The starting design is a nanobody that lies across a helix and a neighbouring strand of its target, a NIPSNAP domain-containing protein. The structures and binding outcomes described here are all computed predictions rather than measurements.

Target sequence: MTITVFIRYRIDPHQRDVFEAYAKRWLSIIPRCGGDLIGYFMPHEGTNDVAYGLISFDSLAAYERYRAILRGDAEGRANFALAEEHKLILGEERTFLRNVVAAQ

Starting nanobody: QVQLVESGGGLVQSGDSLRLSCTASGRIVSRYEMGWYRQAPGKRRELVADILTNGSTAYADSVKGRFTISRDNTKDTVYLQMNSLKPEDTAVYYCNADSWIEFKEYWGKGTQVTVSS

Predicted starting complex, target first:
Amino acid sequence: MTITVFIRYRIDPHQRDVFEAYAKRWLSIIPRCGGDLIGYFMPHEGTNDVAYGLISFDSLAAYERYRAILRGDAEGRANFALAEEHKLILGEERTFLRNVVAAQ
Amino acid sequence: QVQLVESGGGLVQSGDSLRLSCTASGRIVSRYEMGWYRQAPGKRRELVADILTNGSTAYADSVKGRFTISRDNTKDTVYLQMNSLKPEDTAVYYCNADSWIEFKEYWGKGTQVTVSS
Repeated sequence: MTITVFIRYRIDPHQRDVFEAYAKRWLSIIPRCGGDLIGYFMPHEGTNDVAYGLISFDSLAAYERYRAILRGDAEGRANFALAEEHKLILGEERTFLRNVVAAQ
Repeated sequence: QVQLVESGGGLVQSGDSLRLSCTASGRIVSRYEMGWYRQAPGKRRELVADILTNGSTAYADSVKGRFTISRDNTKDTVYLQMNSLKPEDTAVYYCNADSWIEFKEYWGKGTQVTVSS
């Protein structure tokens, strides 16, 4: 069953540009590790400290394999280290969602 | 230092139920993604049930409808209720805690579940 991981990030609003660079790196890294990245979304108007990421997987097994591959990926590890070094992410919530698909 | 301790395994018959518990140290169950993995002899370890930081759950197709993951944050404990057990569920069951923010992962030592026909 297809599942989507919905990530709500609470970010440091003084470092939004750094978080955006962090998110841009995921655009290539996540697909290489087997995640179907729907996108990253920055705050635009109103609230300035919340960003989102959505990544889809064909199954829980695919999600498990993705976790393992990503933890071993050198660029992935470096991107996690950048976020930790800058204290970019103040908190996150992750939710499993079921995709709604059009019947054809 | 985080430690994960599983309990509740044993030998049961097909159709029986078991409840596994995993107790963590250090208030991690509310902050970490918690998961139950299993490994049968000669097989890869597989994730069978997962609970995210907001309480959202997901299951492997092979256990969906039969297994339920839950947690009690006040006891820093995650549970796996296993109903309608089958011989195919025979495995060592491991508790896993994983944080993307802290980039840390912890494993329990496992508890044996054996389901006879």

Numbering runs sequentially along each chain rather than following an antibody scheme. The binder's Glu33, Tyr37, Asn96 and Asp98 converge on Arg67 in the target helix, while its framework Leu47 rests on target Leu60 and Glu64. CDR2 follows the target strand from Arg94 to Phe96. From CDR3, Trp100 and Phe103 reach the surface around target Phe80. Each variant is built on, and compared with, the parent sequence, meaning the best design so far.

The first variant combines L52K and E105D. Binder Leu52 packs against target Arg94, Thr95 and Phe96, while Glu105 only grazes target Arg67 and Arg71. With both substitutions, predicted engagement is severely impaired. No reliable complex emerges. A lysine beside target Arg94 could be repelled, though the two changes cannot be separated.

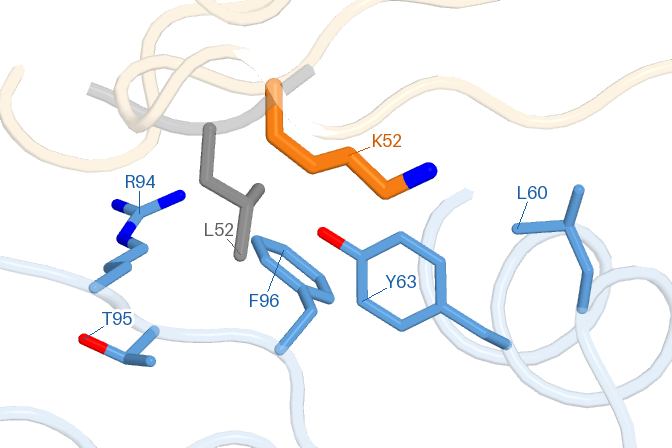
L52K is shown with target Leu60, Tyr63 and Arg94 to Phe96, with the old side chain gray, the new one orange and target residues blue. Dashes in these pictures mark polar contacts in a single prediction; a bond that most other predictions lack is treated as absent in the text.

T53S trims a binder threonine that brushes target Glu92, Glu93 and Arg94. This variant is expected to bind about as tightly as the parent sequence, which is retained. Serine stays just as peripheral, and although binder Asn54 gains a hydrogen bond to the target's Arg94 backbone, the lost methyl group seems to matter little.

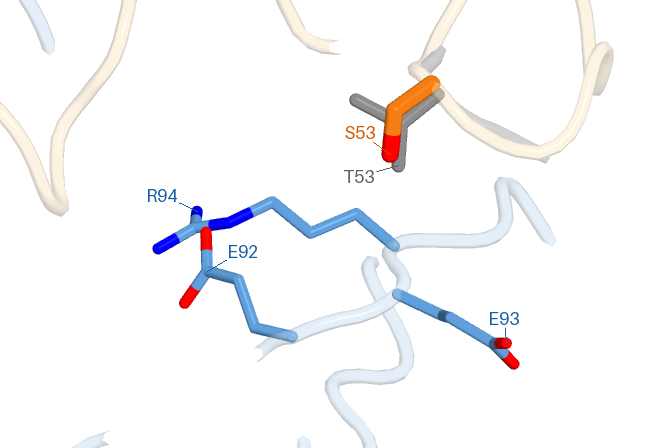
T53S is shown beside target Glu92, Glu93 and Arg94.

T53P and S56A alter that same threonine along with binder Ser56, which lies against target Thr95 and hydrogen-bonds to the Phe96 backbone. These CDR2 substitutions are predicted to weaken binding greatly. The binder finds no convincing placement. Proline may distort the loop, and alanine has no hydroxyl to offer the strand, so either could be responsible.

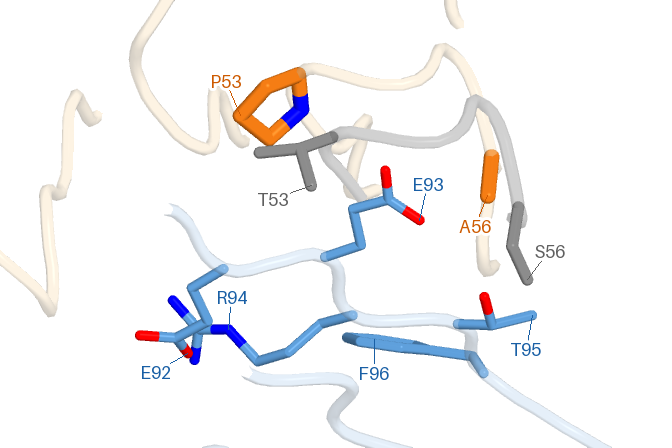
S56A and T53P are shown along target Glu92 to Phe96.

L52W enlarges the binder leucine resting on target Arg94, Thr95 and Phe96. If the binder takes on this tryptophan, its engagement is expected to suffer badly. There is no dependable pose to inspect, but the indole is probably too large for the space against the strand.

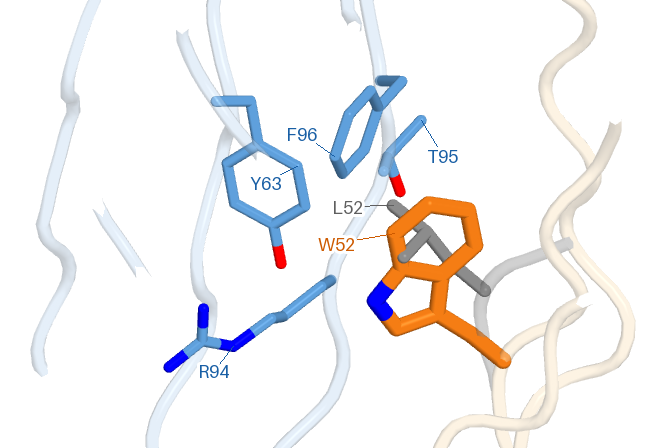
L52W is shown with target Tyr63, Arg94, Thr95 and Phe96.

E33R reverses the charge of the CDR1 glutamate, which forms a salt bridge with target Arg67 and both packs against and hydrogen-bonds to target Tyr63. Taken alone, this variant is predicted to bind far less tightly than the parent sequence. No credible complex forms, presumably because a positive charge now faces Arg67 where a negative one did.

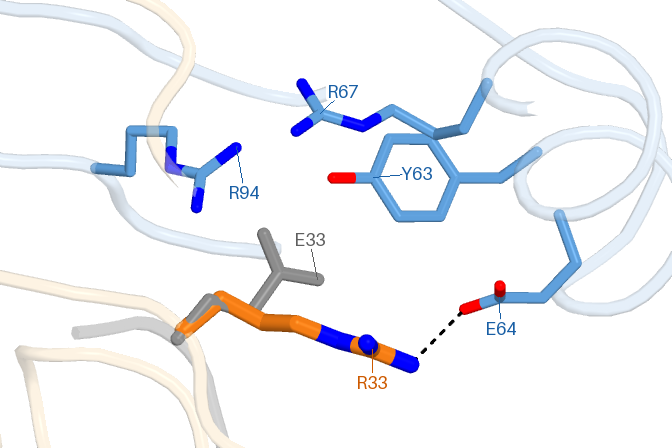
E33R is shown among target Tyr63, Glu64, Arg67 and Arg94.

L52F and T53V change both the binder leucine on the target strand and the lightly touching threonine beside it. The pair is expected to weaken binding sharply. The model settles on no clear arrangement. As with tryptophan, an aromatic ring at binder position 52 may crowd the strand, although this variant cannot clear the valine.

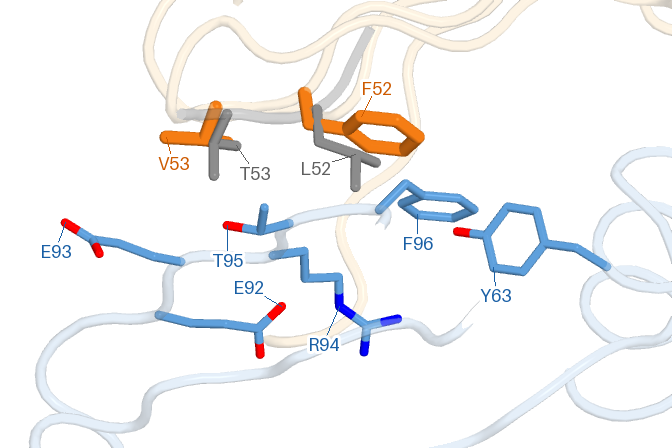
L52F and T53V are shown with target Tyr63 and Glu92 to Phe96.

The next variant pairs T53V, at the edge of the interface, with N96D, where the binder's asparagine hydrogen-bonds to target Arg67. With these, modelled engagement is enhanced, and both enter the parent sequence. Binder Asp96 now makes a salt bridge with Arg67. Val53 has no persistent contact, while neighbouring Asn54 gives up packing on target Thr95 and gains hydrogen bonds to target Glu93 and the Arg94 backbone. The charge pairing is an attractive explanation, but the loop's adjustment may contribute. Since valine is acceptable here, phenylalanine looks the likelier culprit in the previous variant.

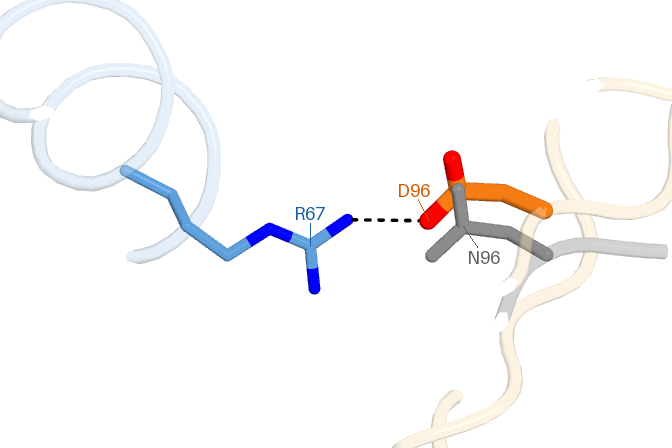
N96D is shown facing target Arg67.

A58P and D98K replace binder Ala58, which sits on target Phe96, and Asp98, which bridges target Arg67 and Arg71. This variant is expected to bind much less tightly than the parent sequence. It yields no trustworthy pose. Lysine between two arginines should be unfavorable, and proline could also disturb the binder's own strand.

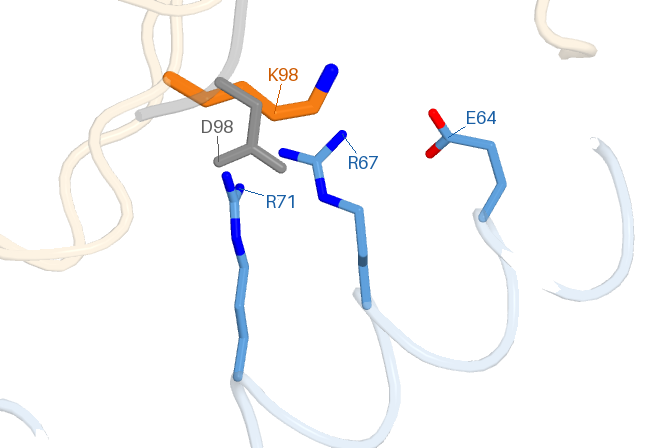
D98K is shown with target Glu64, Arg67 and Arg71.

Y59V and F103Q remove two aromatics from the binder. Tyr59 hardly reaches target Leu60, whereas Phe103 packs on target Arg71, Arg77 and Phe80, with a backbone hydrogen bond to Arg71. Together the substitutions are predicted to strengthen binding, and both are carried forward. Gln103 hydrogen-bonds to Arg71 and packs on it and Phe80, Val59 remains marginal, and binder Trp100 gains contact with target Tyr66. A polar amide may suit this arginine-lined edge, though neither substitution is tested alone.

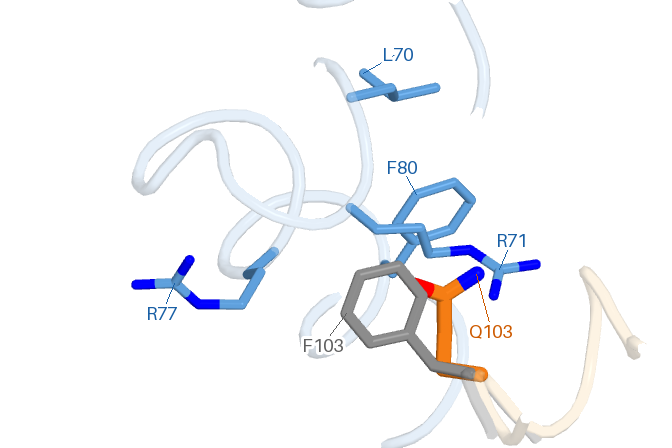
F103Q is shown with target Leu70, Arg71, Arg77 and Phe80.

D50G and I101T shrink binder Asp50, which lies against target Phe96, and Ile101, which lies against target Glu92. If the binder takes on both, its engagement is expected to be greatly impaired. Each new residue scarcely reaches its partner, and binder Gln103 lets go of target Arg71. A new salt bridge from binder Glu105 to target Arg67 apparently cannot make up for the lost contacts.

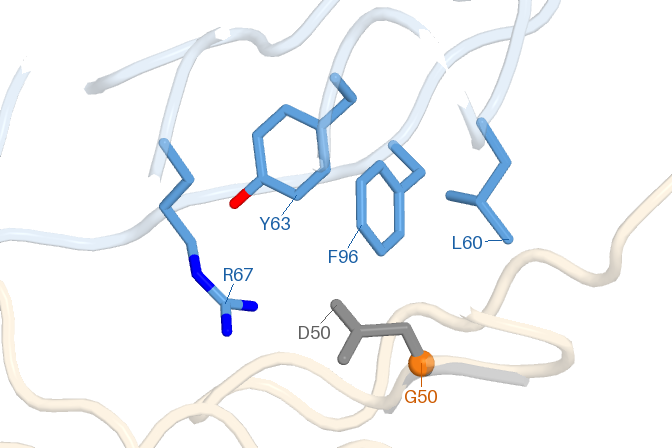
D50G is shown with target Leu60, Tyr63, Arg67 and Phe96.

T57F replaces a binder threonine that only skims target Phe96. Taken alone, this variant is predicted to bind more tightly than the parent sequence, and the substitution is kept. The phenylalanine makes no closer contact than the threonine did. Elsewhere, binder Arg44 no longer sits near the like-charged target Arg65, and binder Gln103 stops packing on target Arg71. Relieved repulsion might help, but the contacts do not really explain the gain.

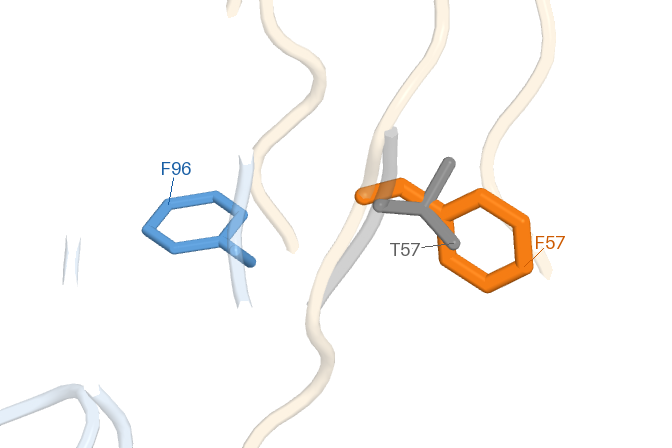
T57F is shown near target Phe96.

W100K and I101Y alter the tip of CDR3. Binder Trp100 now hydrogen-bonds to target Tyr63 and nestles among Tyr63, Tyr66, Arg67, Leu70, Phe80 and Arg94, while binder Ile101 touches target Glu92. This double substitution is predicted to weaken binding drastically. No stable placement is found. Lysine would fill that pocket poorly and bring positive charge near the arginines, although the tyrosine's share is unknown.

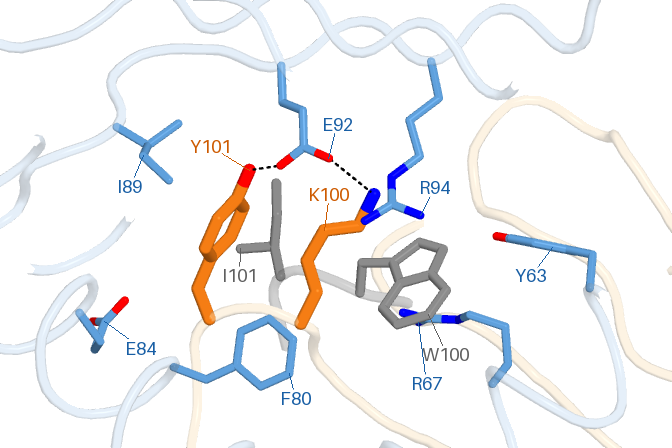
W100K and I101Y are shown with target Tyr63, Arg67, Phe80, Glu92 and Arg94.

S56P replaces the binder serine that contacts target Thr95 and the Phe96 backbone. With proline here, computed engagement is much poorer. Packing on Thr95 survives, but the hydrogen bond to Phe96 disappears, as do those from binder Asn54 to target Glu93 and Thr95. The serine seems to hold this stretch of CDR2 in register with the strand.

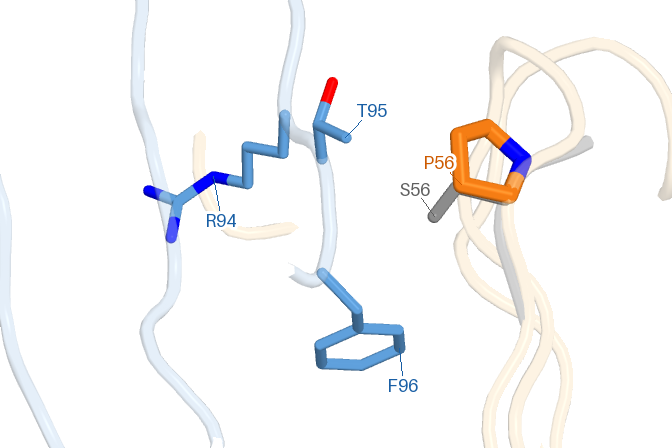
S56P is shown beside target Arg94, Thr95 and Phe96.

A58F and Q103T change binder Ala58, now tucked against target Leu60 and Phe96, and Gln103, which rests on target Phe80. The variant is predicted to bind far more weakly than the parent sequence. It has no well-defined pose. A phenyl ring probably overfills the space that suits a methyl group, but shortening the glutamine may also cost something.

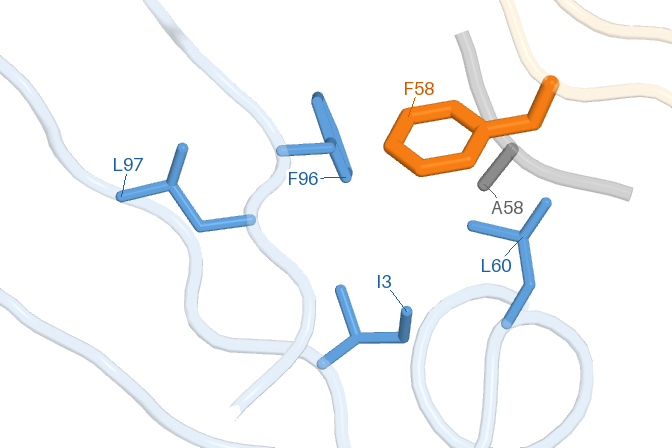
A58F is shown among target Ile3, Leu60, Phe96 and Leu97.

L52Q and I101S put polar residues in place of binder Leu52, on target Arg94 to Phe96, and Ile101, on target Glu92. These substitutions are expected to leave binding about as it is, and the parent sequence stands. Gln52 still packs on Arg94 and Phe96, while Ser101 has no lasting contact. Binder Glu33 loses its packing on target Tyr63, and Trp100 its hydrogen bond to that residue. Position 52 thus seems to accept an uncharged side chain of roughly leucine's size. Ile101 appears dispensable, which points toward the glycine as the problem in D50G with I101T.

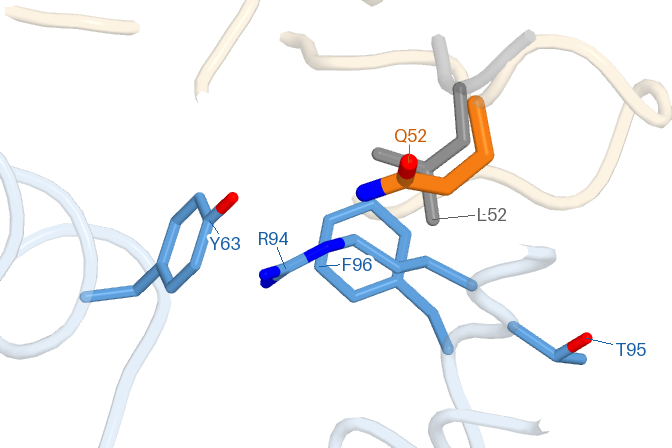
L52Q is shown with target Tyr63, Arg94, Thr95 and Phe96.

D50E and S99F lengthen binder Asp50, which by now pairs with target Arg67 as well as touching Phe96, and enlarge Ser99, which has no regular target contact. If the binder takes on both, its predicted engagement falls steeply. Glu50 keeps the aspartate's contacts, and Phe99 finds none. Binder Glu33 gains a salt bridge to target Arg94 but stops packing on Tyr63, while binder Asp96 loses its salt bridge to Arg67 and Asp98 its packing there. The longer acid may crowd this cluster, or the phenylalanine may reshape CDR3.

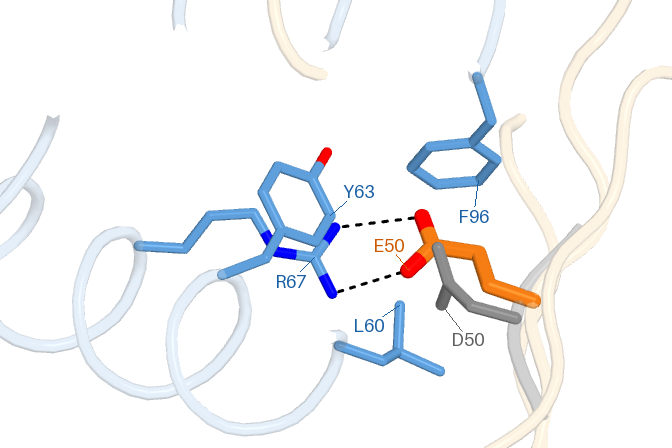
D50E is shown with target Leu60, Tyr63, Arg67 and Phe96.

S56A and F57Y remove the hydroxyl from the binder serine bonded to the target's Phe96 backbone and add one to the phenylalanine that skims the same residue. This variant is predicted to bind less tightly than the parent sequence. Ala56 keeps its packing on target Thr95 but loses the hydrogen bond, and Tyr57 remains peripheral. Binder Asn54 loses its bond to Thr95, Asp50 leaves Phe96, and binder Arg44 again approaches target Arg65, although Gln103 regains packing on target Arg71. The missing serine hydroxyl is a plausible cause, though it is not isolated here.

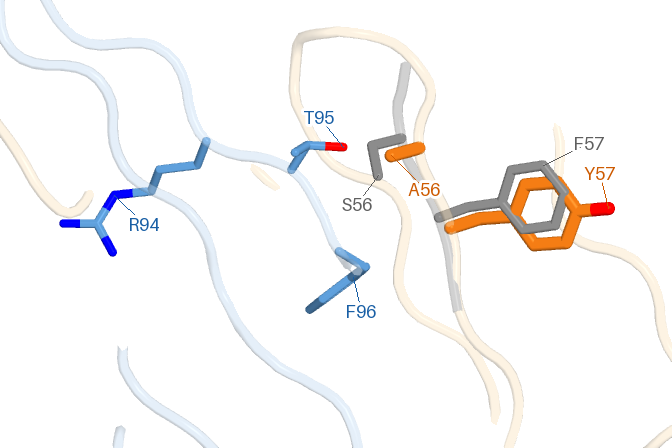
S56A and F57Y are shown beside target Arg94, Thr95 and Phe96.

F57K and S99W change binder Phe57, at the fringe of target Phe96, and the noncontacting Ser99. The combination is predicted to weaken binding considerably. Neither new side chain engages the target appreciably, yet binder Trp100 loses its hydrogen bond to target Tyr63 and its packing on Tyr66. Bulk at position 99 may unsettle CDR3, which would also fit S99F, but the lysine could contribute.

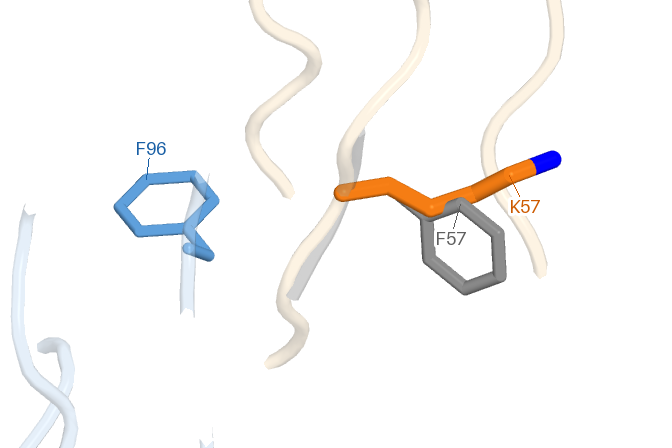
F57K is shown near target Phe96.

S56G strips the side chain from the binder serine that holds target Thr95 and the Phe96 backbone. With glycine here, engagement is expected to be severely impaired. Gly56 hardly meets either residue, and binder Asn54 loses its hydrogen bonds to target Glu93 and Thr95, though Trp100 picks up contact with target Arg71. Proline, alanine and glycine all lack the hydroxyl, which suggests that it anchors the loop.

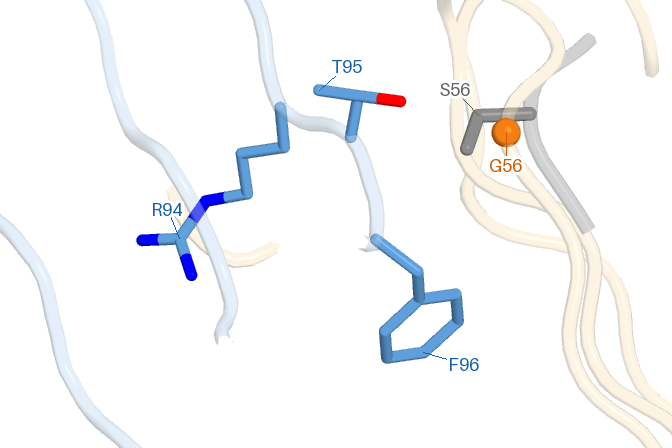
S56G is shown beside target Arg94, Thr95 and Phe96.

The best design overall is the parent sequence carrying T53V, T57F, Y59V, N96D and F103Q. It is predicted to bind far better than the starting nanobody, with a confidently modelled interface.

Final nanobody: QVQLVESGGGLVQSGDSLRLSCTASGRIVSRYEMGWYRQAPGKRRELVADILVNGSFAVADSVKGRFTISRDNTKDTVYLQMNSLKPEDTAVYYCDADSWIEQKEYWGKGTQVTVSS

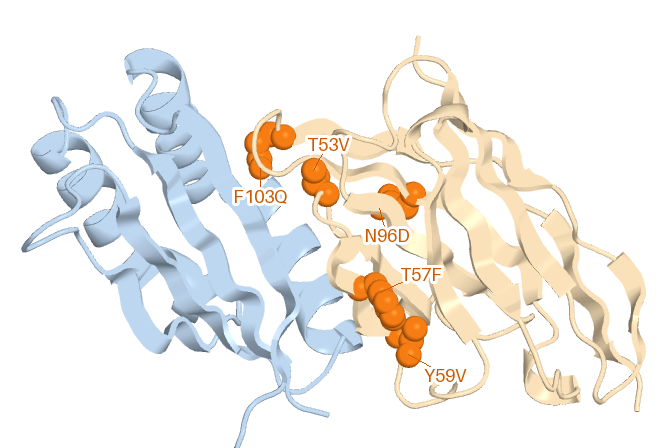
The final complex is shown with the target pale blue, the binder pale orange and the side chains that differ from the start as orange spheres.

Against this target, the predictions favor a binder that surrounds Arg67 with acids. The binder's Glu33, Asp50, Asp96 and Asp98 all form salt bridges to it, with Asp98 also reaching target Arg71 and framework Tyr37 adding a hydrogen bond. Beside that cluster, the predictions favor keeping binder Trp100 in the pocket lined by target Tyr63, Tyr66, Leu70 and Phe80. Along the target strand, they favor a medium-sized, uncharged residue at binder position 52, Asn54 and Ser56 to supply hydrogen bonds, and a small Ala58 against target Leu60 and Phe96.

The margins allow more freedom. Binder position 53 accepts serine or valine, 101 can be small, 103 accommodates glutamine, and phenylalanine at 57 is favored for reasons the contacts leave unclear. The clearest things to avoid are a positive charge at binder position 33, tryptophan at 52 and loss of Ser56. On the weaker evidence of paired substitutions, the predictions also disfavor lysine at 52, 98 or 100, aromatic bulk at 52, 58 or 99, proline at 53 or 58, and either shortening or lengthening Asp50.